# Side chains at the interface of a minibinder with CheW

The target was the chemotaxis protein CheW from Pleionea.

Target sequence: MIKSLDNHQYLSFLIEEEEYCVNILTVQEIRGWEKTKPIPNSPSYVKGVVNLRGNVIPIVDLRLRFGVQQQEYTATTVVIYLRVQTSSKQQVIGVVVDAVSEVYTIEPNELKPCPEFIGAVDVQYLDAIAVVNESMVAVINMDKVFDIRELQQLAVA

Starting binder sequence: SSVAEKFEDLVINVLKFGSPEVRIKVFVALYSQFPEEDRQEIKEILEDDDILEEFLEEARKKLTEDQFEELLEIIEKILKQ

Computed backbone of the complex, before any changes:
């Protein structure tokens, strides 16, 4: 029997060569890009919805959210599906990133407060940084990046 | 969808990105989040020689040779548990 993961592992990914991560327990799955059904009147970074095993899931492009130029979507384009928490329920969103990078174990005492802005993602959207294998990785808080309740309403409308 | 379809999706999608070592780490992390009941069902499915052979033939159509070797490592890890 595989033991459950503790909450100290992080999945990292790239935006413009910079490394960001989320707690791996929030990751539901990783898939290639699939054509979305567009949502009228949504922000440009909201690419629409997909149907994943009967669940309607909004897809957002994290690179576009931070002003990085859009690339063409192909079957090798990476989408990370994340469990995000609202006040009353858990929801899944898919986020498009440039690439998956690593799985790190980062102990809580290795997480440091963010310095001033030094990358594509503004520090207001970050929970912490850590130095792993001589590289800096930033922990991103998706609740700060997206209005999850708005995304949920758009996906149902 | 069945548990077997969910497992196949996980394997095929994870093996499309990162280095071989990263792919295995990501697979292990995500697979461990499956309910224990689902993991046990997958193990029983993979222990059936006929079903395993069919799964591997379908996977070979979708994977490069290196990715297929990684799949074999993943299956070995699951069966050892």
């Amino acid at each position: 029997m595989i033991k459950s993961l503790d909450n100290h592992q992080y999945l990292s990914f790239l935006i413009e060569e910079e490394e960001y991560c989320v707690n791996i327990l929030t990751v539901q799955e990783i898939r290639g890009w699939e054509k979305t059904k567009p949502i009228p009147n949504s922000p440009s970074y909201v690419k629409g919805v997909v149907n994943l095993r009967g669940n309607v899931i909004p897809i957002v492009d994290l690179r576009l959210r931070f002003g990085v130029q859009q690339q063409e979507y192909t079957a090798t384009t990476v989408v990370i599906y994340l469990r995000v928490q609202t006040s009353s329920k858990q929801q899944v969103i898919g986020v498009v990133v440039d690439a998956v990078s690593e799985v790190y174990t980062i102990e809580p005492n290795e997480l440091k407060p963010c310095p001033e802005f030094i990358g594509a993602v503004d520090v207001q959207y970050l929970d912490a940084i850590a130095v792993v294998n001589e590289s800096m990785v930033a922990v991103i808080n998706m609740d700060k990046v997206f209005d999850i309740r708005e995304l949920q309403q758009l996906a149902v409308a | 969808s069945s548990v077997a379809e969910k497992f196949e999706d996980l394997v095929i999608n994870v093996l499309k990105f990162g280095s071989p070592e990263v792919r295995i780490k990501v697979f292990v992390a995500l697979y461990s989040q499956f309910p224990e009941e689902d993991r046990q069902e997958i193990k029983e499915i993979l222990e059936d020689d006929d079903i395993l052979e069919e799964f591997l033939e379908e996977a070979r159509k979708k994977l490069t040779e290196d990715q297929f070797e990684e799949l074999l490592e993943i299956i070995e890890k699951i069966l050892k548990q």

All structures and binding changes described here were computed predictions, not measurements.

## The binder's loop and first helix

With S19→P, the binder was predicted to hold the target more firmly. Serine had made no lasting contact, whereas proline rested against target V100 and S101. Its ring probably supplied nonpolar surface and may have stiffened the loop. This variant became the reference, the design on which the next steps were built.

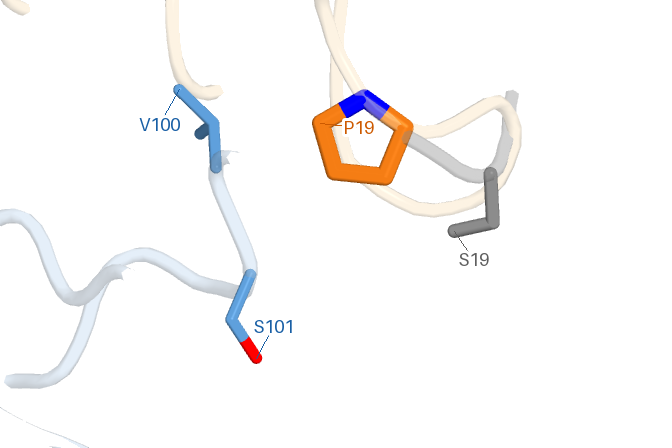
S19→P beside target V100 and S101, with the old side chain gray, the new one orange and target residues blue. Only one of the repeated predictions is pictured each time, with dashes for its possible hydrogen bonds; only those that persist from model to model count as bonds in the text.

With L10→M/F17→H, the modelled binder gripped the target worse, and both substitutions were dropped. Neither leucine nor methionine at position 10 engaged the target. Binder F17 had lain across target R31, G32 and T76; histidine added a hydrogen bond to the G32 backbone but lost T76. A polar ring may have suited this surface less well, although the two effects could not be separated.

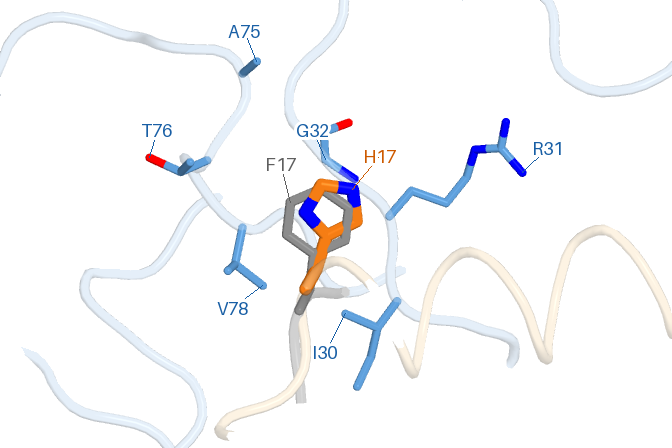
F17→H near target R31, G32 and T76.

Placed in the reference, V22→I seemed inconsequential for predicted binding. Both side chains leaned on target E102, so the extra carbon found no new partner. Binder E5 met target R53 without evident benefit, and valine stayed.

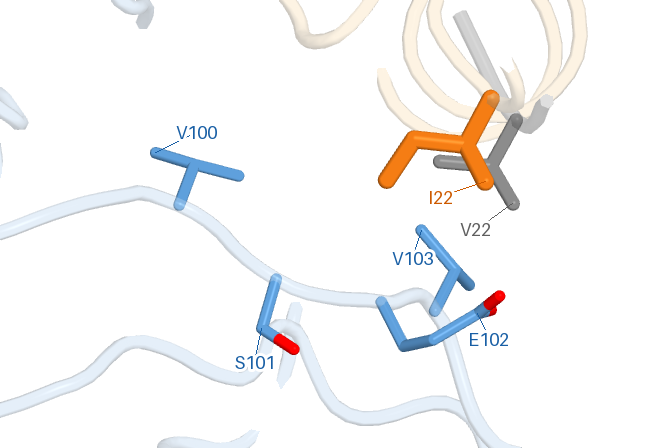
V22→I near target E102 and V103.

## Positions along both helices

The P19→A/K25→I/L30→E mutant looked like a large setback in the prediction and was discarded. The model could no longer place it reliably on the target. In the reference, binder P19 had touched target V100 and S101, while binder K25 had formed a salt bridge with target E102 and a hydrogen bond to the V103 backbone. Binder L30 had sat against target I24 and V27, greasy neighbors that would poorly accommodate glutamate. Any of the three changes could have contributed.

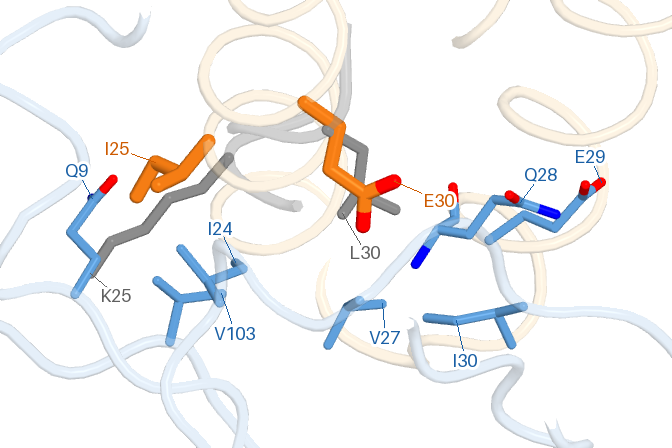
K25→I/L30→E laid onto the earlier design's pose, near target I24, V27 and V103.

Following K6→E, computed binding was essentially unaltered, and lysine was retained. Glutamate might have paired with target R53, but like lysine it only grazed that residue, perhaps too loosely for charge to matter.

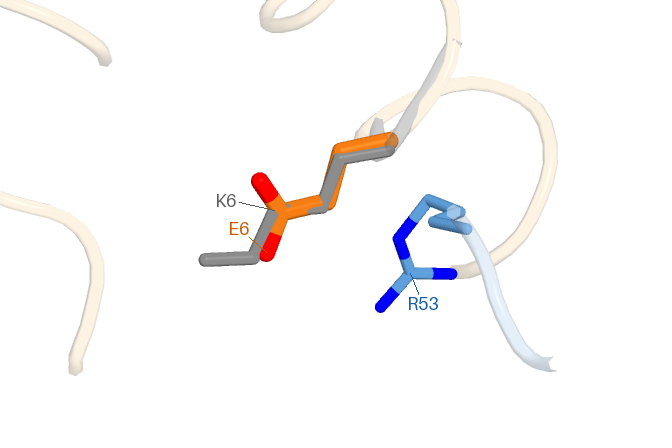
K6→E beside target R53.

The S32→M variant was predicted to be a far weaker binder than the reference and was set aside. Serine had stood clear of the target, while methionine reached target I2 and L5. New hydrophobic contacts would ordinarily be welcome, so they did not explain the loss; crowding of the target's N-terminal segment was one possibility.

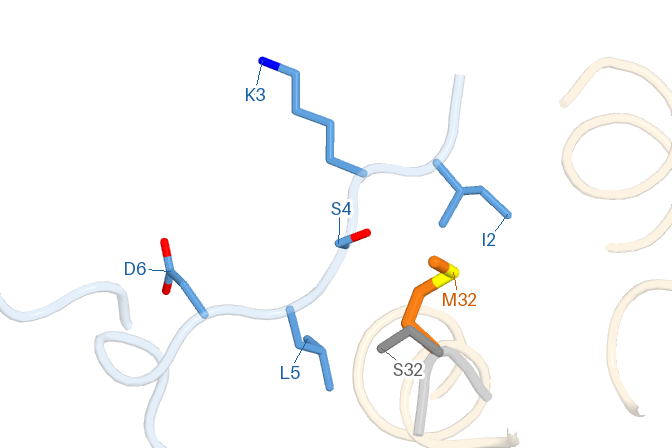
S32→M near target I2 and L5.

## Around target I30 and I24

With G18→V, the binder was expected to hold the target more firmly. Glycine had offered no side chain, and valine now met target I30, plausibly covering an exposed hydrophobic spot. The substitution joined P19 in the reference.

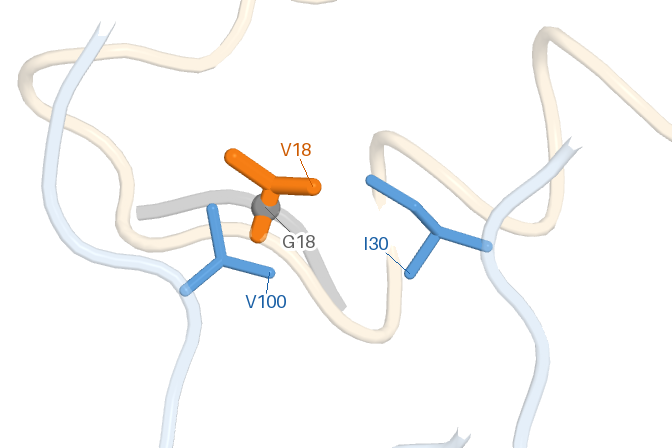
G18→V beside target I30 and V100.

With K6→E, now in this new background, the modelled binder gripped the target about the same. Neither side chain maintained a contact, and lysine again remained.

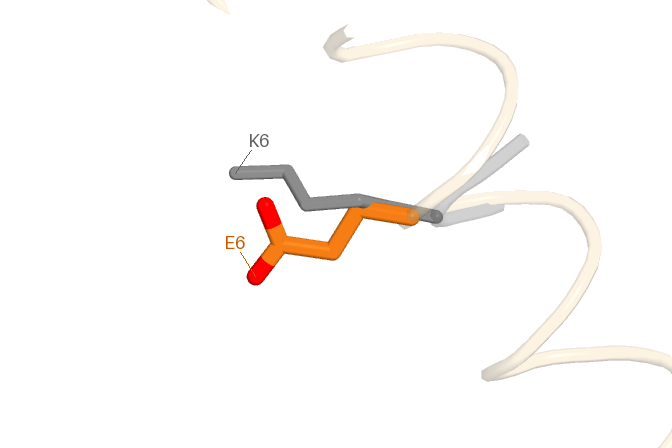
K6→E, with no target residue close enough to be drawn.

Q33→N appeared to make little difference to predicted binding and was not adopted. Asparagine preserved glutamine's hydrogen bond to the backbone of target I24 and its contact with target L25, but lost the hydrogen bond to target R83. Meanwhile, binder V26 and A29 settled against target L11 and V103, respectively. Either the R83 bond mattered little or these contacts offset its loss.

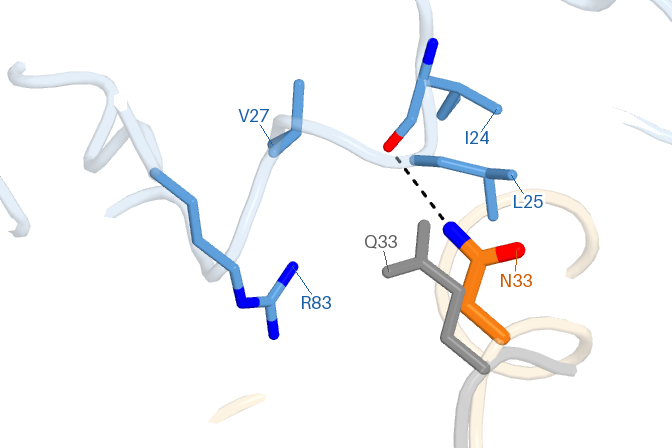
Q33→N near target I24, L25 and R83.

The V26→M mutant looked worse in the prediction, so valine was kept. Valine had only brushed target L11, I30 and V103; methionine pressed against them, and binder N13 also reached target I30. More contact did not mean a better fit, perhaps because this hydrophobic patch left little room for a longer side chain.

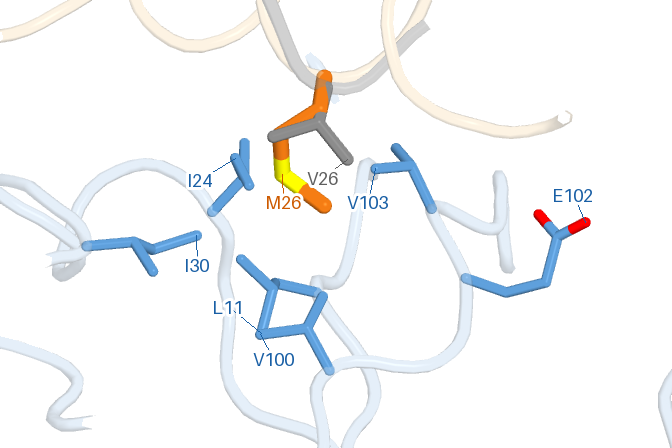
V26→M among target L11, I30 and V103.

Following S1→T/V22→I, computed binding was about unchanged, and the reference stood. Binder position 1 stayed away from the target with either residue. Isoleucine at 22 added target V103 to the existing E102 contact, to no apparent advantage.

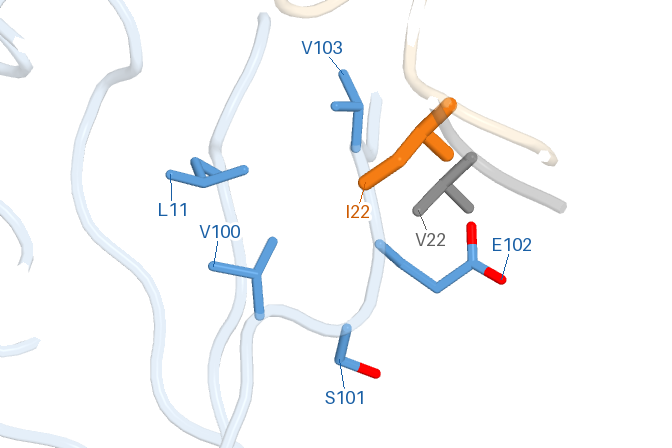
V22→I beside target E102 and V103.

The N13→G/A29→L/Q33→N variant was predicted to be a stronger binder and became the reference. Leucine at 29 kept alanine's contact with target I24 and extended to target Q9. Glycine at 13 gave up asparagine's contact with target R31 and just skimmed target I30. Asparagine at 33 lay only loosely near target I24, L25, V27 and R83, without glutamine's hydrogen bonds.

Elsewhere, binder E5 met target R53 and binder L10 met target E29, while the salt bridge from binder K25 to target E102 disappeared. Since Q33→N alone had been neutral, leucine's added coverage or the room freed by glycine offered likelier explanations, but neither was isolated.

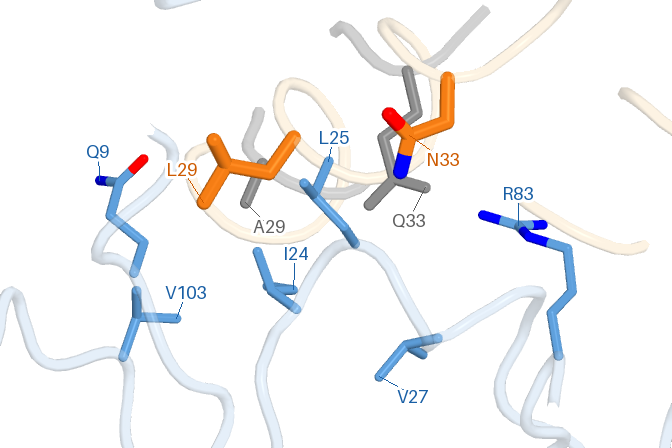
A29→L/Q33→N near target Q9, I24, L25 and R83.

## The first helix and loop against the target's strands

With F17→D, the binder was predicted to hold the target far less firmly, and phenylalanine stayed. Like histidine earlier, aspartate retained target R31 and G32, hydrogen-bonded to the G32 backbone and lost T76. Binder V18, by then resting on target V100, shifted to target I30. This single substitution suggested that the site valued a broad nonpolar ring above a hydrogen bond, even with an arginine nearby to attract an acid.

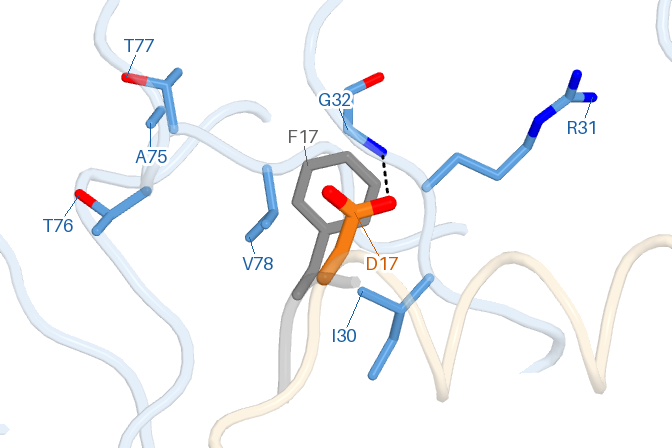
F17→D near target R31, G32 and T76.

With L10→Y/F17→E/L29→K, the modelled binder gripped the target far worse, with no dependable bound arrangement, and was rejected. In the reference, binder L10 had touched target E29, binder F17 had covered target R31, G32 and T76, and binder L29 had met target Q9 and I24. Two of these hydrophobic side chains became charged. The acid at 17 was suspect given the preceding step, although tyrosine and lysine could have shared the blame.

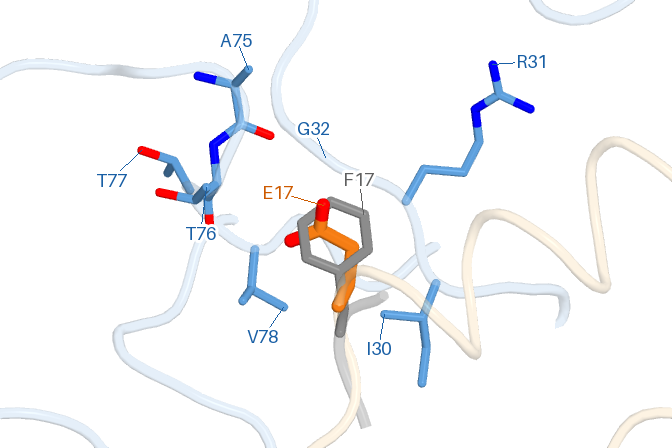
F17→E near target R31, G32 and T76.

L10→V/V22→I seemed favorable to predicted binding, and both substitutions entered the reference. Valine at 10 still touched target E29, isoleucine at 22 still touched target E102, and binder L30 lost its contact with target I24. These contacts did not explain the gain. The earlier neutral results with V22→I pointed toward valine at 10, or toward the combination in this background.

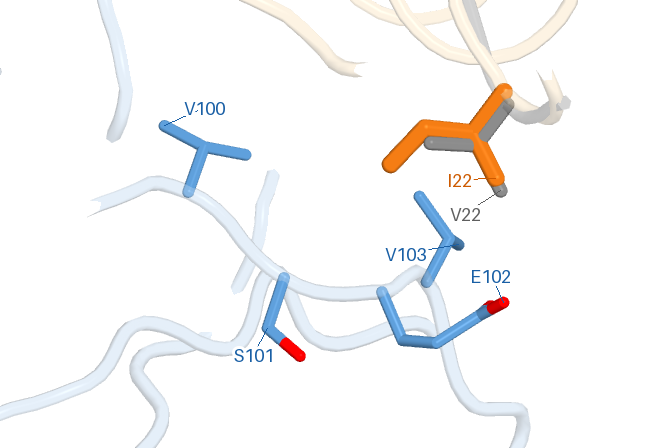
V22→I near target E102 and V103.

## The second helix against target L11, V27 and I30

The V26→F/L30→V mutant looked like a step backward in the prediction and was not kept. Phenylalanine lay against target L11, I24, V27 and I30, where valine had only lightly met L11, I30 and V103. Shortening binder L30 reduced its contact with target V27 to a glancing approach to V27 and Q28. Binder F17 gained target I30 and binder I22 gained target V103. Excess bulk at 26, lost coverage at 30, or both may have outweighed those gains.

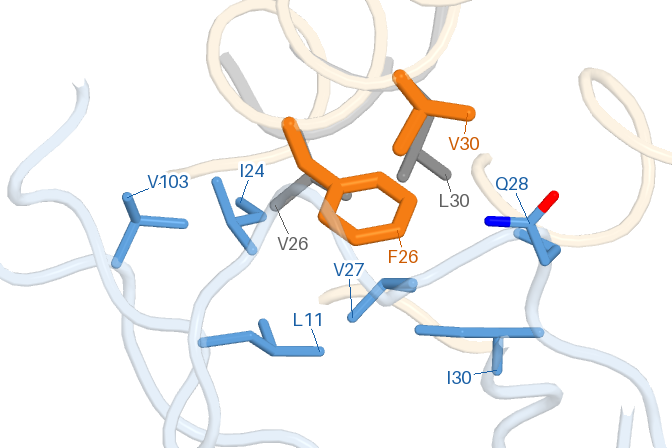
V26→F/L30→V near target L11, I24, V27 and I30.

Following V18→G/V26→F/V28→F, computed binding was reduced, and the reference stood. Glycine at 18 surrendered valine's contact with target V100 and merely grazed target I30. Phenylalanine at 26 lay against target L11, I24, I30 and V103, while position 28 remained outside the interface. Neighboring contacts shifted too: binder F17 traded target T76 for I30, and binder K25 lost target V103. Both undoing a helpful substitution and enlarging position 26 were plausible causes.

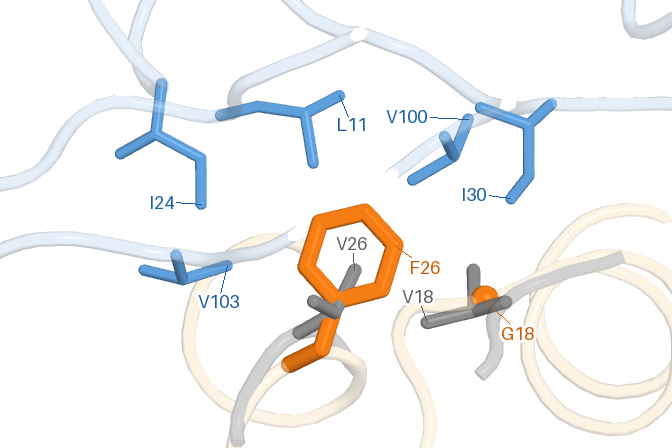
V18→G/V26→F near target L11, I30, V100 and V103.

## What CheW asks of a binder

The best design came from step 15 and carried L10→V/N13→G/G18→V/S19→P/V22→I/A29→L/Q33→N. It was predicted to bind far better than the starting binder, with a confidently modelled interface.

Final binder sequence: SSVAEKFEDVVIGVLKFVPPEIRIKVFVLLYSNFPEEDRQEIKEILEDDDILEEFLEEARKKLTEDQFEELLEIIEKILKQ

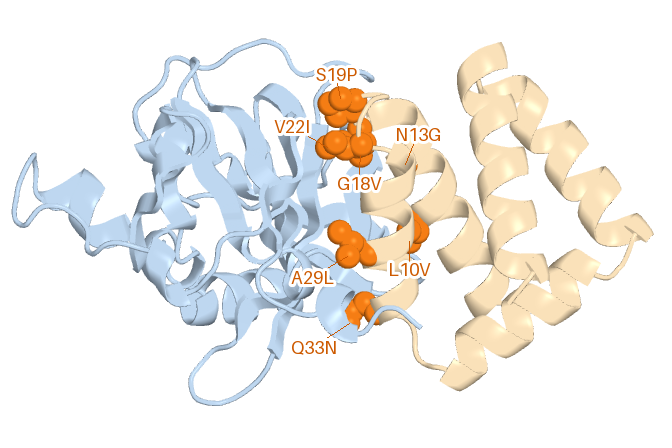
The final complex, with the target pale blue, the binder pale orange and side chains that differ from the start as orange spheres.

The predictions favored a largely nonpolar binder surface: phenylalanine at 17 over target R31, G32 and T76, with valine at 18 and proline at 19 against target V100. Single substitutions supported each of these choices. On the second helix, the favored design placed binder L29 against target L5, Q9 and I24, and binder L30 against target V27. Binder L29, V10, G13 and I22 were supported only in combinations.

Binder D9 formed salt bridges with target R31 and R53 in both the starting and final designs, despite lying near the like-charged target E29 in the latter, but was never varied. Binder N33 hydrogen-bonded to the target L25 backbone, though glutamine had served about as well, and the charge at binder position 6 mattered little.

The predictions disfavored an acid at binder position 17, methionine at 32, and every variant that enlarged V26. Variants that put charges at 29 or 30 also fared badly, though always alongside other changes. Overall, they favored hydrophobic side chains sized to the available space over added bulk or extra hydrogen bonds.